Designing a minibinder for a putative ArsR family regulator

The target was a putative ArsR family transcriptional regulator from Verrucomicrobiota, or possibly one domain of it. Its sequence was: MATKKVKADRCVTMLKALADEHRWDIVRTLLAESLSVSQLGERLGMPQPNVSKHLAILRAAGIVVTERVGKEVRGGIAAAFRAELSRNKNRLDLGCCSFDFNAARK

The site centred on a helical stretch of the target that included Q48, P49, N50, S52, K53, H54, A56, I57, R59 and A60. Around it lay K16, R23 and V37 in other helices, T66, R68, E72 and V73 in strands, and D20, P47, G70 and K71 in loops.

The starting design was a helical minibinder of 88 residues: GEEEEKIEKAIEKIREFLAKFYPEEFVEEQVKELEEFDNFEILVDYFEFAAYLSIGDEVEEGEDEEEEYEEKADEFDEFIEELKEELQ

Computed backbone of the complex, before any changes:
Amino acid sequence: MATKKVKADRCVTMLKALADEHRWDIVRTLLAESLSVSQLGERLGMPQPNVSKHLAILRAAGIVVTERVGKEVRGGIAAAFRAELSRNKNRLDLGCCSFDFNAARK
Amino acid sequence: GEEEEKIEKAIEKIREFLAKFYPEEFVEEQVKELEEFDNFEILVDYFEFAAYLSIGDEVEEGEDEEEEYEEKADEFDEFIEELKEELQ
């Protein structure tokens, strides 16, 4: 019973974090390389305040980590999240659903 | 509820903090952005990211750029840390 509730809570948390076109793009981009907020904005054609909002949401979900480096804020994939994907062929399996990060971006 | 009350208190503290450095019009625009959040942790993280980027834009390029940035960033770091301790 406690295990089912914990999985459901995580499923909802991950769905909320990843069910957005922009956050999906950010995660896929960061899986390839760590980038600053300004670099993410340029790469994805996204205003920096929007990138900041998305990074805050992704950080709260445990998907990304952020670090201040000089005048920049850099984002990267959290080590625990990357390790989980590596064990699952780059898939995040929540029980209720799964996210496949292997698919080509189109 | 407790989360909503925490957010309201955080926004009030942020308004007071920003008023030390910025004109009222700017402060209220920033506060308005923060009212969109319904999660305290996300609100504070967003404020932190936005503050560092804003400080970076405000600091003149030049010989004292890094020192000036670090001094202002330290003031915001202290405030953010205190905010988290008081309201978590």
């Amino acid at each position: 019973m406690a295990t089912k509730k914990v999985k459901a809570d995580r499923c909802v948390t991950m769905l909320k974090a990843l069910a957005d076109e922009h956050r999906w793009d950010i995660v896929r981009t960061l899986l390839a390389e760590s980038l600053s907020v300004s670099q993410l904005g340029e790469r994805l054609g996204m205003p920096q305040p929007n990138v900041s909002k998305h990074l805050a949401i992704l950080r709260a979900a445990g998907i990304v980590v952020t670090e201040r480096v000089g005048k920049e804020v850099r984002g990267g994939i959290a080590a625990a999240f990357r390790a989980e994907l590596s064990r699952n062929k780059n898939r995040l399996d929540l029980g209720c659903c799964s996210f496949d990060f292997n698919a080509a971006r189109k | 509820g407790e989360e909503e009350e925490k957010i309201e208190k955080a926004i009030e503290k942020i308004r007071e903090f920003l008023a030390k450095f910025y004109p009222e019009e700017f402060v209220e625009e920033q506060v308005k952005e923060l009212e969109e959040f319904d999660n305290f942790e996300i609100l504070v993280d967003y404020f932190e990211f936005a503050a560092y980027l804003s400080i970076g834009d405000e600091v003149e390029e030049g010989e004292d750029e890094e020192e000036e940035y670090e001094e202002k960033a330290d003031e915001f770091d202290e405030f953010i840390e205190e905010l988290k301790e008081e309201l978590q």

All structures and effects on binding described here came from computation, not experiment. Each variant was built on the best design up to that point, called the reference, and compared with it. The starting design, which could not be placed on the target with confidence, was the first reference.

I42A in the binder, when compared with the reference, produced looser predicted binding. The edit cut a branched hydrophobic side chain in helix 3 down to a methyl group. Neither design had a dependable pose, so no particular contact could be blamed, and the edit was dropped.

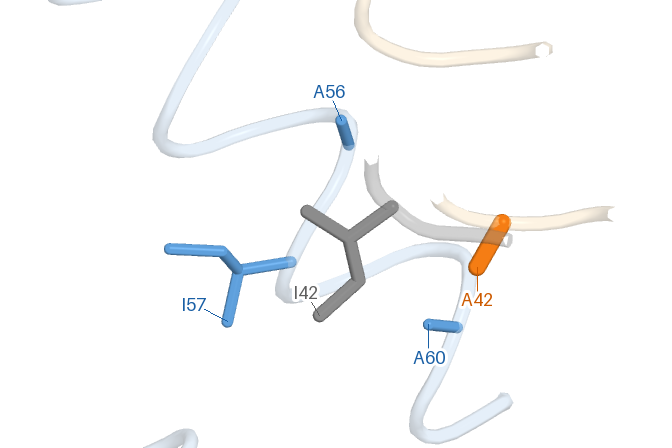
I42A with target A56, I57 and A60; in the close-ups the old side chain is gray, the new one orange and the target's residues blue. Each close-up shows one of several predicted models, with close polar atoms joined by dashes; the description keeps to bonds found in a majority of the models.

Here I42A+Y46L+D77F lowered predicted binding. Two side chains in helix 3 became smaller, and an acid in helix 4 became an aromatic ring. The binder's placement remained uncertain, leaving no contacts to explain the result or separate the edits. None was kept.

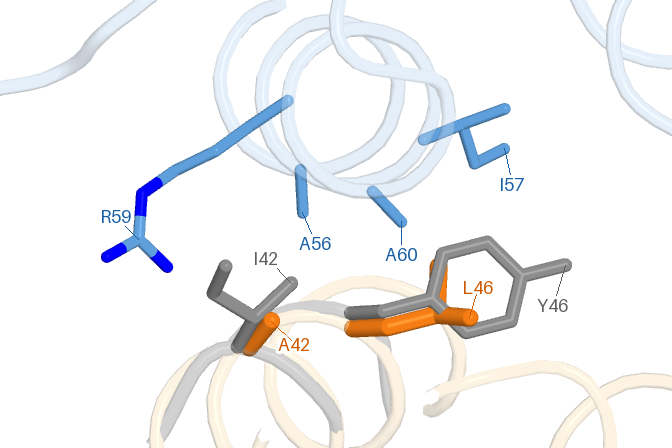
Y46L and I42A with target A56, I57, R59 and A60, the old binder laid onto the new pose.

The verdict on D77Y was reduced binding in the prediction. Like phenylalanine, tyrosine put a bulky, uncharged ring where helix 4 had carried a negative charge. Again there was no reliable pose from which to read a cause, and the starting design remained the reference.

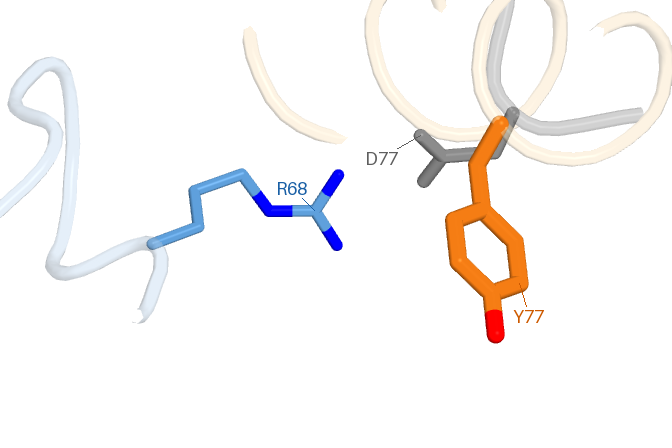
D77Y with target R68.

D45Y+Y52F+D57E, compared with the reference, was predicted to enhance affinity for the target greatly. With these edits, all in helix 3, the binder took up a well-defined position. Its Y45 lay across target A56, R59 and A60, its F52 rested against target R68, and its E57 just brushed target Q48. Small alanines and the long aliphatic stem of an arginine make a good bed for an aromatic ring, so Y45 was a plausible contributor, although this variant could not apportion the credit. All three edits were carried forward in the new reference.

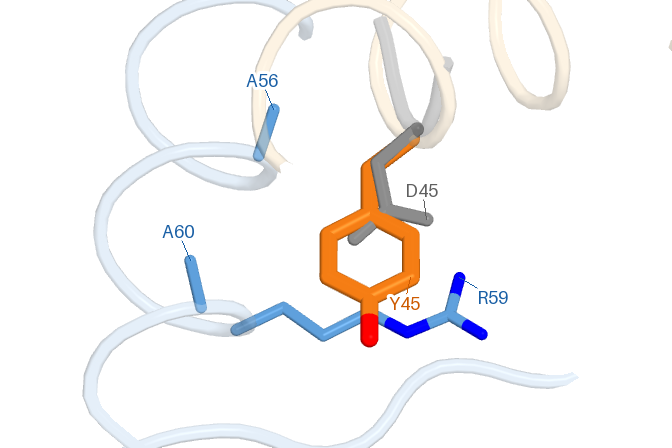
D45Y with target A56, R59 and A60.

F37Q+A73G+K84Y in the binder produced far looser predicted binding than the reference. Binder F37, in helix 2, had leaned on target K53. In helix 4, A73 had grazed target R68, and K84 had sat near the like charge of target R59. After the edits the pose was no longer trustworthy. Losing the ring at 37 or placing a flexible glycine within a helix might have outweighed any relief of charge repulsion, but neither was tested alone. The set was discarded.

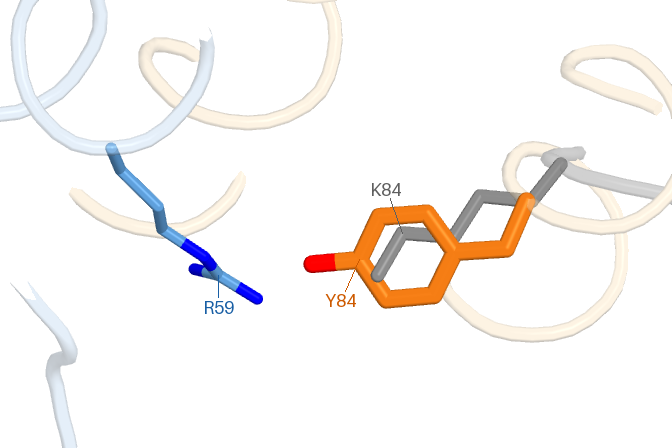
K84Y with target R59, the variant laid onto the earlier design's pose.

Here Y46L lowered predicted binding sharply. In the reference, this helix 3 tyrosine had been pressed against target S52 and K53, and with leucine the binder could no longer be placed reliably. Leucine is hydrophobic too, but lacks the reach, flat face and hydroxyl of tyrosine, which suggested that greasiness alone was not enough here. Y46 stayed.

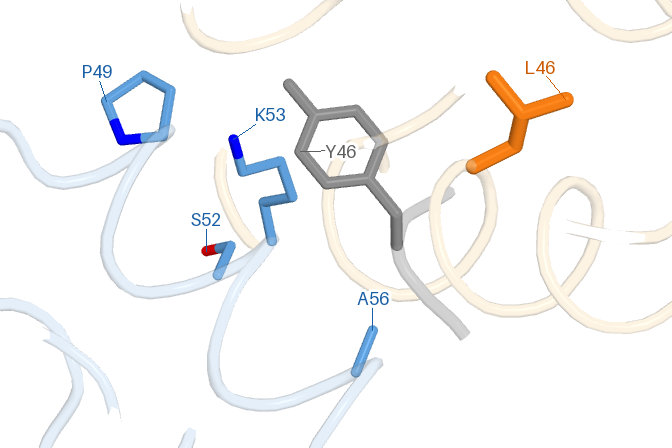
Y46L with target P49, S52, K53 and A56.

The verdict on Y45E was greatly reduced binding in the model. The binder's ring had covered target A56, R59 and A60, and without it the defined pose disappeared. Glutamate could in principle pair with R59, but it offers little nonpolar surface to two alanines. This single edit supported the inference that Y45 was an anchor, and the tyrosine was retained.

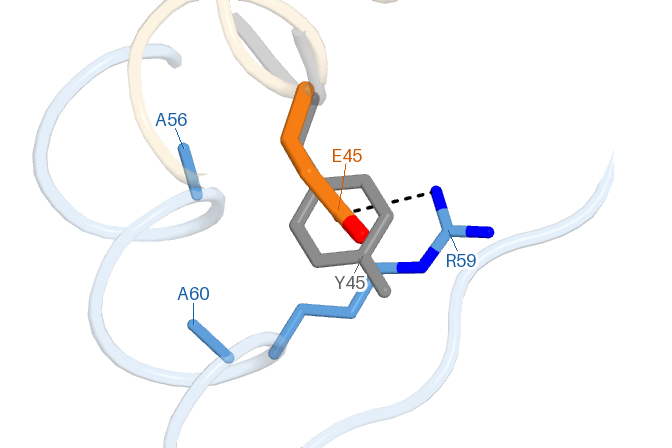
Y45E with target A56, R59 and A60.

F49V, compared with the reference, was predicted to enhance affinity by a large margin. Binder F49, in helix 3, had touched target S52, L55, A56, T66 and V73, whereas valine kept only the contact with target V73. Nearby, binder F52 gained packing against target K71 and V73, and binder L53 against target E72, while a salt bridge from binder E36 to target K53 was lost. The phenyl ring may have been too bulky, with the smaller side chain letting its neighbours settle against the target's strand region. A residue with many contacts was thus not necessarily the best fit. This variant became the reference.

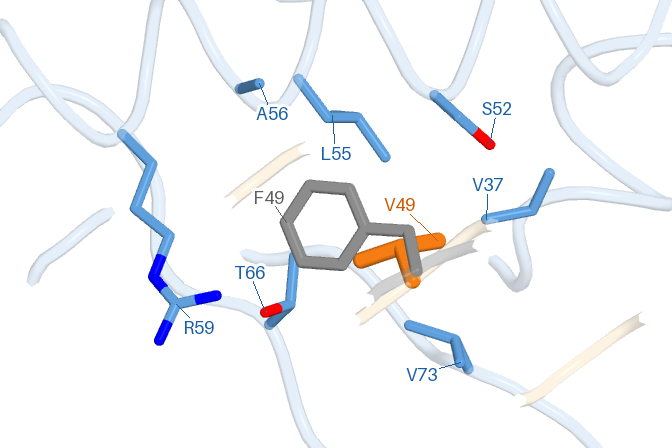
F49V with target V37, S52, L55, A56, R59, T66 and V73.

A19S+Y45D+K84E in the binder, set against the reference, produced much looser predicted binding. Position 19, in helix 1, had no lasting contact with the target in either form, and E84 removed the like-charge pairing with target R59 without forming a contact of its own. D45 still touched target A56 and R59, even making a salt bridge with the arginine, but no longer reached A60. Binder I42 picked up that alanine, and the bridge from binder E36 to target K53 returned. Given the Y45E result, loss of the ring was the likeliest cause, though it was not isolated here. The edits were not kept.

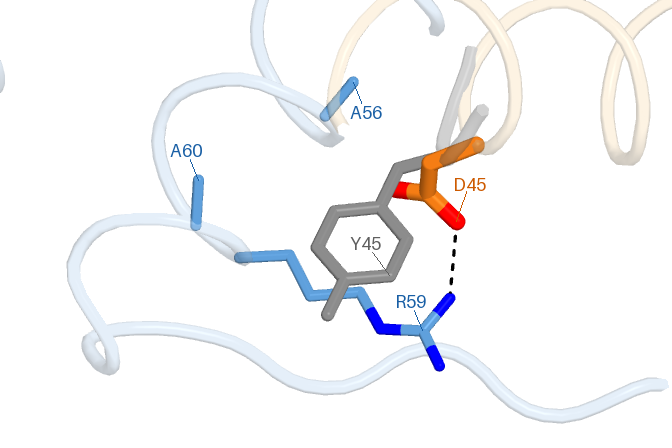
Y45D with target A56, R59 and A60.

Here E41F lowered predicted binding. The glutamate in the binder's helix 3 had rested against target A60, while phenylalanine found no consistent partner, and binder I42 gained a contact with A60 instead. The edit may simply have left a hydrophobic ring exposed where a charged side chain was comfortable. E41 remained.

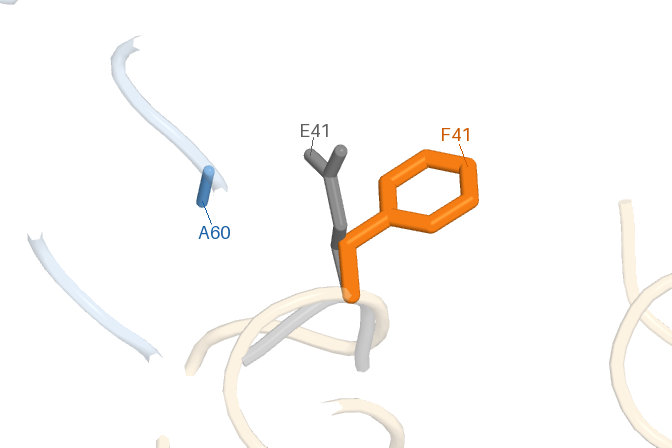
E41F with target A60.

The verdict on E48Q+G56Q+D77Q was a large reduction in predicted binding. Binder E48, in helix 3, had formed a salt bridge with target R59, and D77, in helix 4, another with target R68. Binder G56, in helix 3, had been in slight contact with target K71. The variant had no dependable pose. Glutamine can hydrogen bond but has no charge to offer an arginine, and at 56 it added bulk close to the target. Any of these changes could have mattered, and all were dropped.

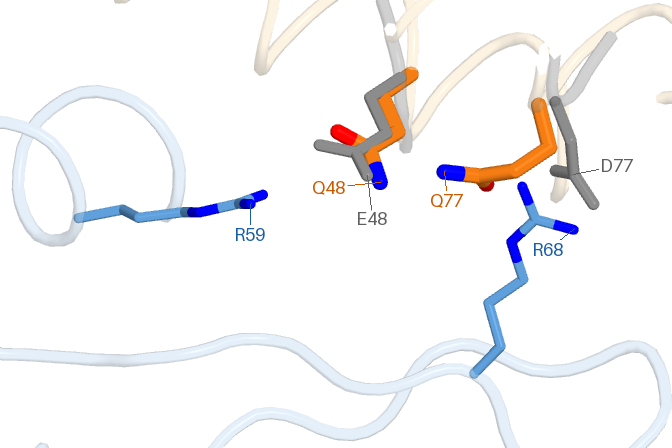
E48Q and D77Q with target R59 and R68, the variant laid onto the earlier design's pose.

I42V, compared with the reference, was predicted to leave affinity about the same. Valine, one carbon smaller, touched target A56 and I57 just as isoleucine had. Elsewhere, binder G56 gained a backbone hydrogen bond to target K71, and binder Y69 met target R68 and hydrogen bonded to the backbone of G70. The packing that F52 and L53 had gained with F49V was lost. Either branched side chain seemed adequate for this hydrophobic spot, and the reference kept I42.

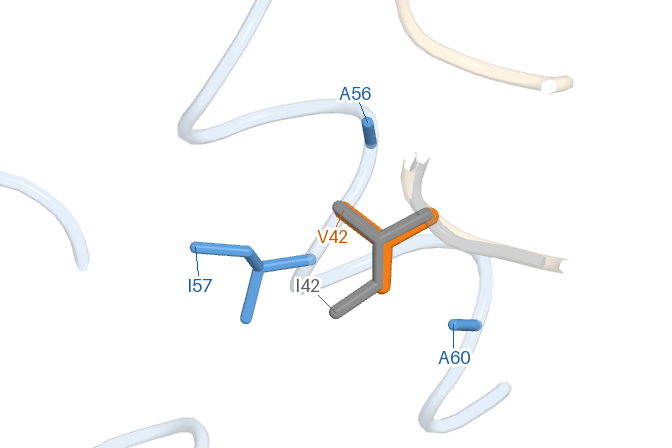
I42V with target A56, I57 and A60.

E48K in the binder produced far looser predicted binding than the reference. The edit replaced the acidic partner of target R59 with a positive charge, and the pose became uncertain. Turning attraction into repulsion was the natural explanation, and it agreed with the earlier variant containing E48Q. The glutamate stayed.

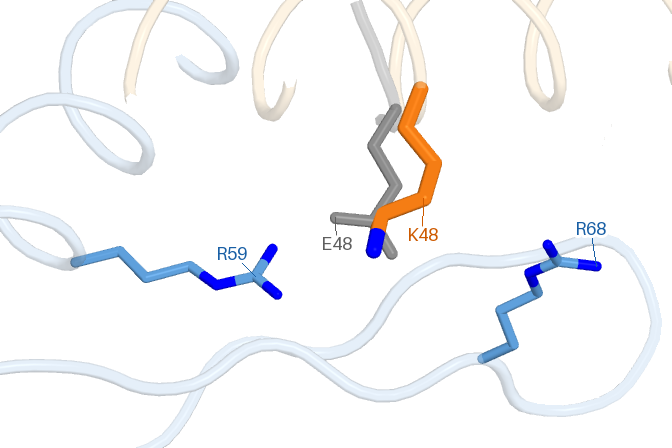
E48K with target R59 and R68, the variant laid onto the earlier design's pose.

Here E60K+A73V raised predicted binding. Binder position 60, in a loop, had no persistent target contact before or after. In helix 4, the binder's new V73 lightly touched target R68, which alanine had not steadily done in the reference. Farther away, binder L18 and Y22 came against target P49 and binder F26 against target P47, while binder F37 lost its contact with target K53. A small shift in seating might have been responsible, but the local contacts explained little and neither edit could be credited alone. Both entered the new reference.

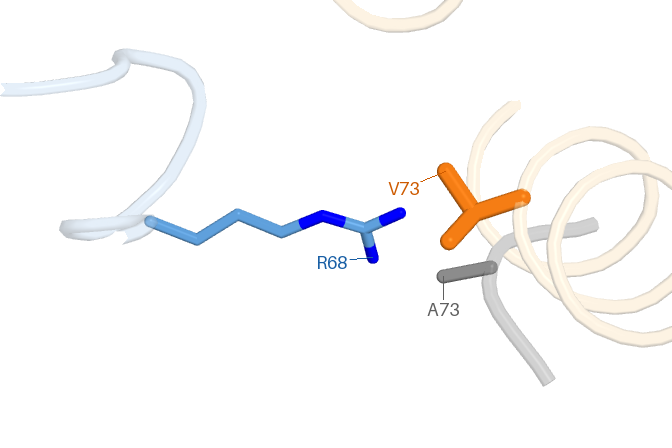
A73V with target R68.

The verdict on K20N+E33D+L53E was reduced binding, as modelled. Binder position 20, in helix 1, stayed clear of the target. E33, in helix 2, had bridged to target R23 and K53 despite the nearby like charge of D20, and the shorter aspartate held no stable contact. In helix 3, E53 kept the leucine's contacts with target V37, E72 and V73 and added a hydrogen bond to the V73 backbone, but lost Q48. Binder E36, F37 and F52 gained contacts, while L18, Y22 and F26 lost their new proline contacts. Both the shortened acid and a charge set among valines and a glutamate were plausible costs. The reference was unchanged.

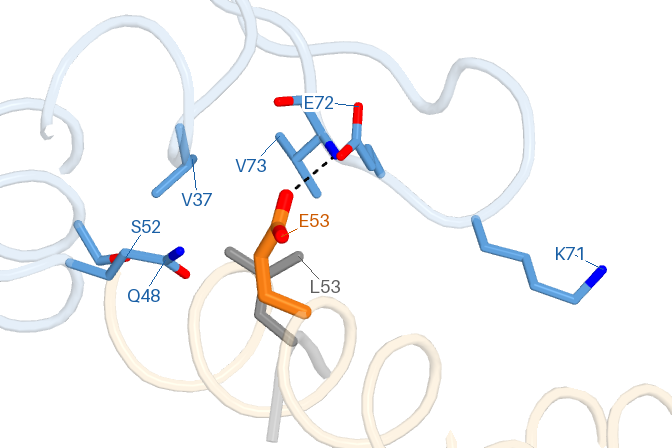
L53E with target V37, Q48, S52, K71, E72 and V73.

E29K, compared with the reference, was predicted to roughly preserve affinity. Neither side chain at this helix 2 position engaged the target steadily, which probably explained why the charge reversal was tolerated. Binder F37 regained target K53, and the recent contacts of L18, Y22 and F26 with target P49 and P47 vanished again, suggesting that those were not essential. The edit was not adopted.

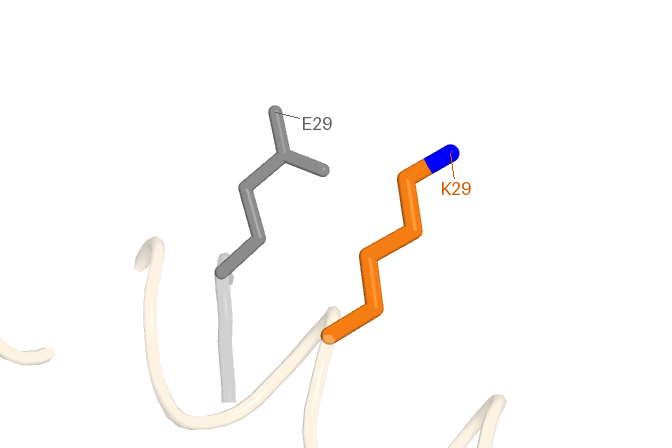
E29K, the old binder laid onto the new pose, with no target residue close enough to be drawn.

Y69Q in the binder, when compared with the reference, produced looser predicted binding. The helix 4 tyrosine had lain against target K71, which glutamine only skimmed. The more distant changes matched those seen with the neutral E29K, so the likelier cause was loss of a ring that could cradle the lysine's hydrocarbon chain. Y69 was kept.

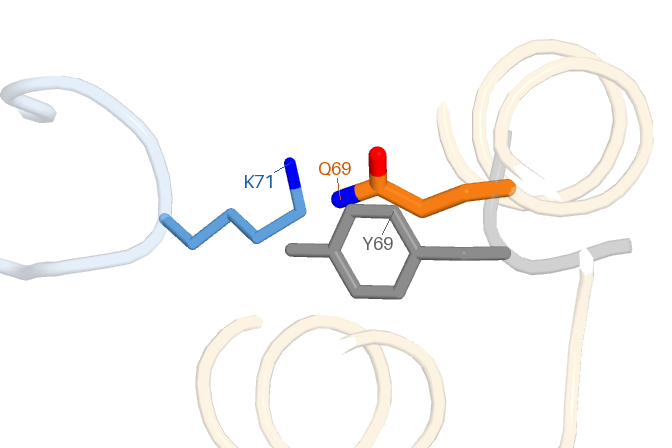
Y69Q with target K71.

The best design overall carried D45Y+F49V+Y52F+D57E+E60K+A73V. It had a confidently modelled interface and was predicted to bind far better than the start. Its sequence was: GEEEEKIEKAIEKIREFLAKFYPEEFVEEQVKELEEFDNFEILVYYFEVAAFLSIGEEVKEGEDEEEEYEEKVDEFDEFIEELKEELQ

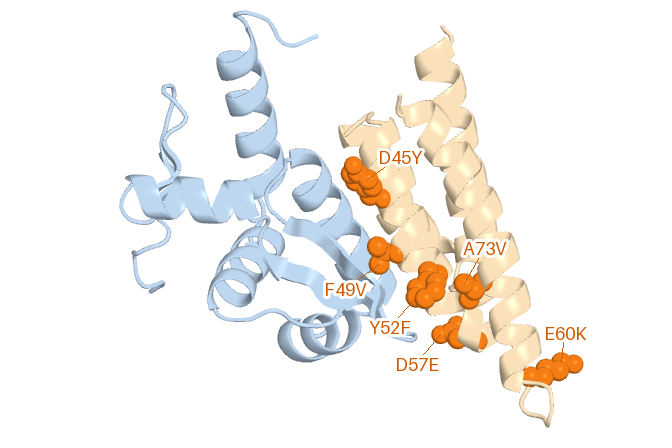
The whole final complex, with the target pale blue, the binder pale orange and the side chains that differ from the start as orange spheres.

Taken together, the predictions favored a binder whose helix 3 carried the core of the interface. Single edits pointed to tyrosine at 45 over target A56, R59 and A60, tyrosine at 46 against target S52 and K53, and an acid at 48 opposite target R59. They also favored a compact valine at 49 beside target V73, and isoleucine or valine at 42 against target A56 and I57. In helix 4, tyrosine at 69 suited target K71. With less direct evidence, the models supported hydrophobic F52 and L53 against the target's strand region, E33 reaching target R23 and K53, and D77 paired with target R68. The predictions argued against an acid at 45, leucine at 46, a positive charge at 48, glutamine at 69, and phenylalanine at 41 or 49.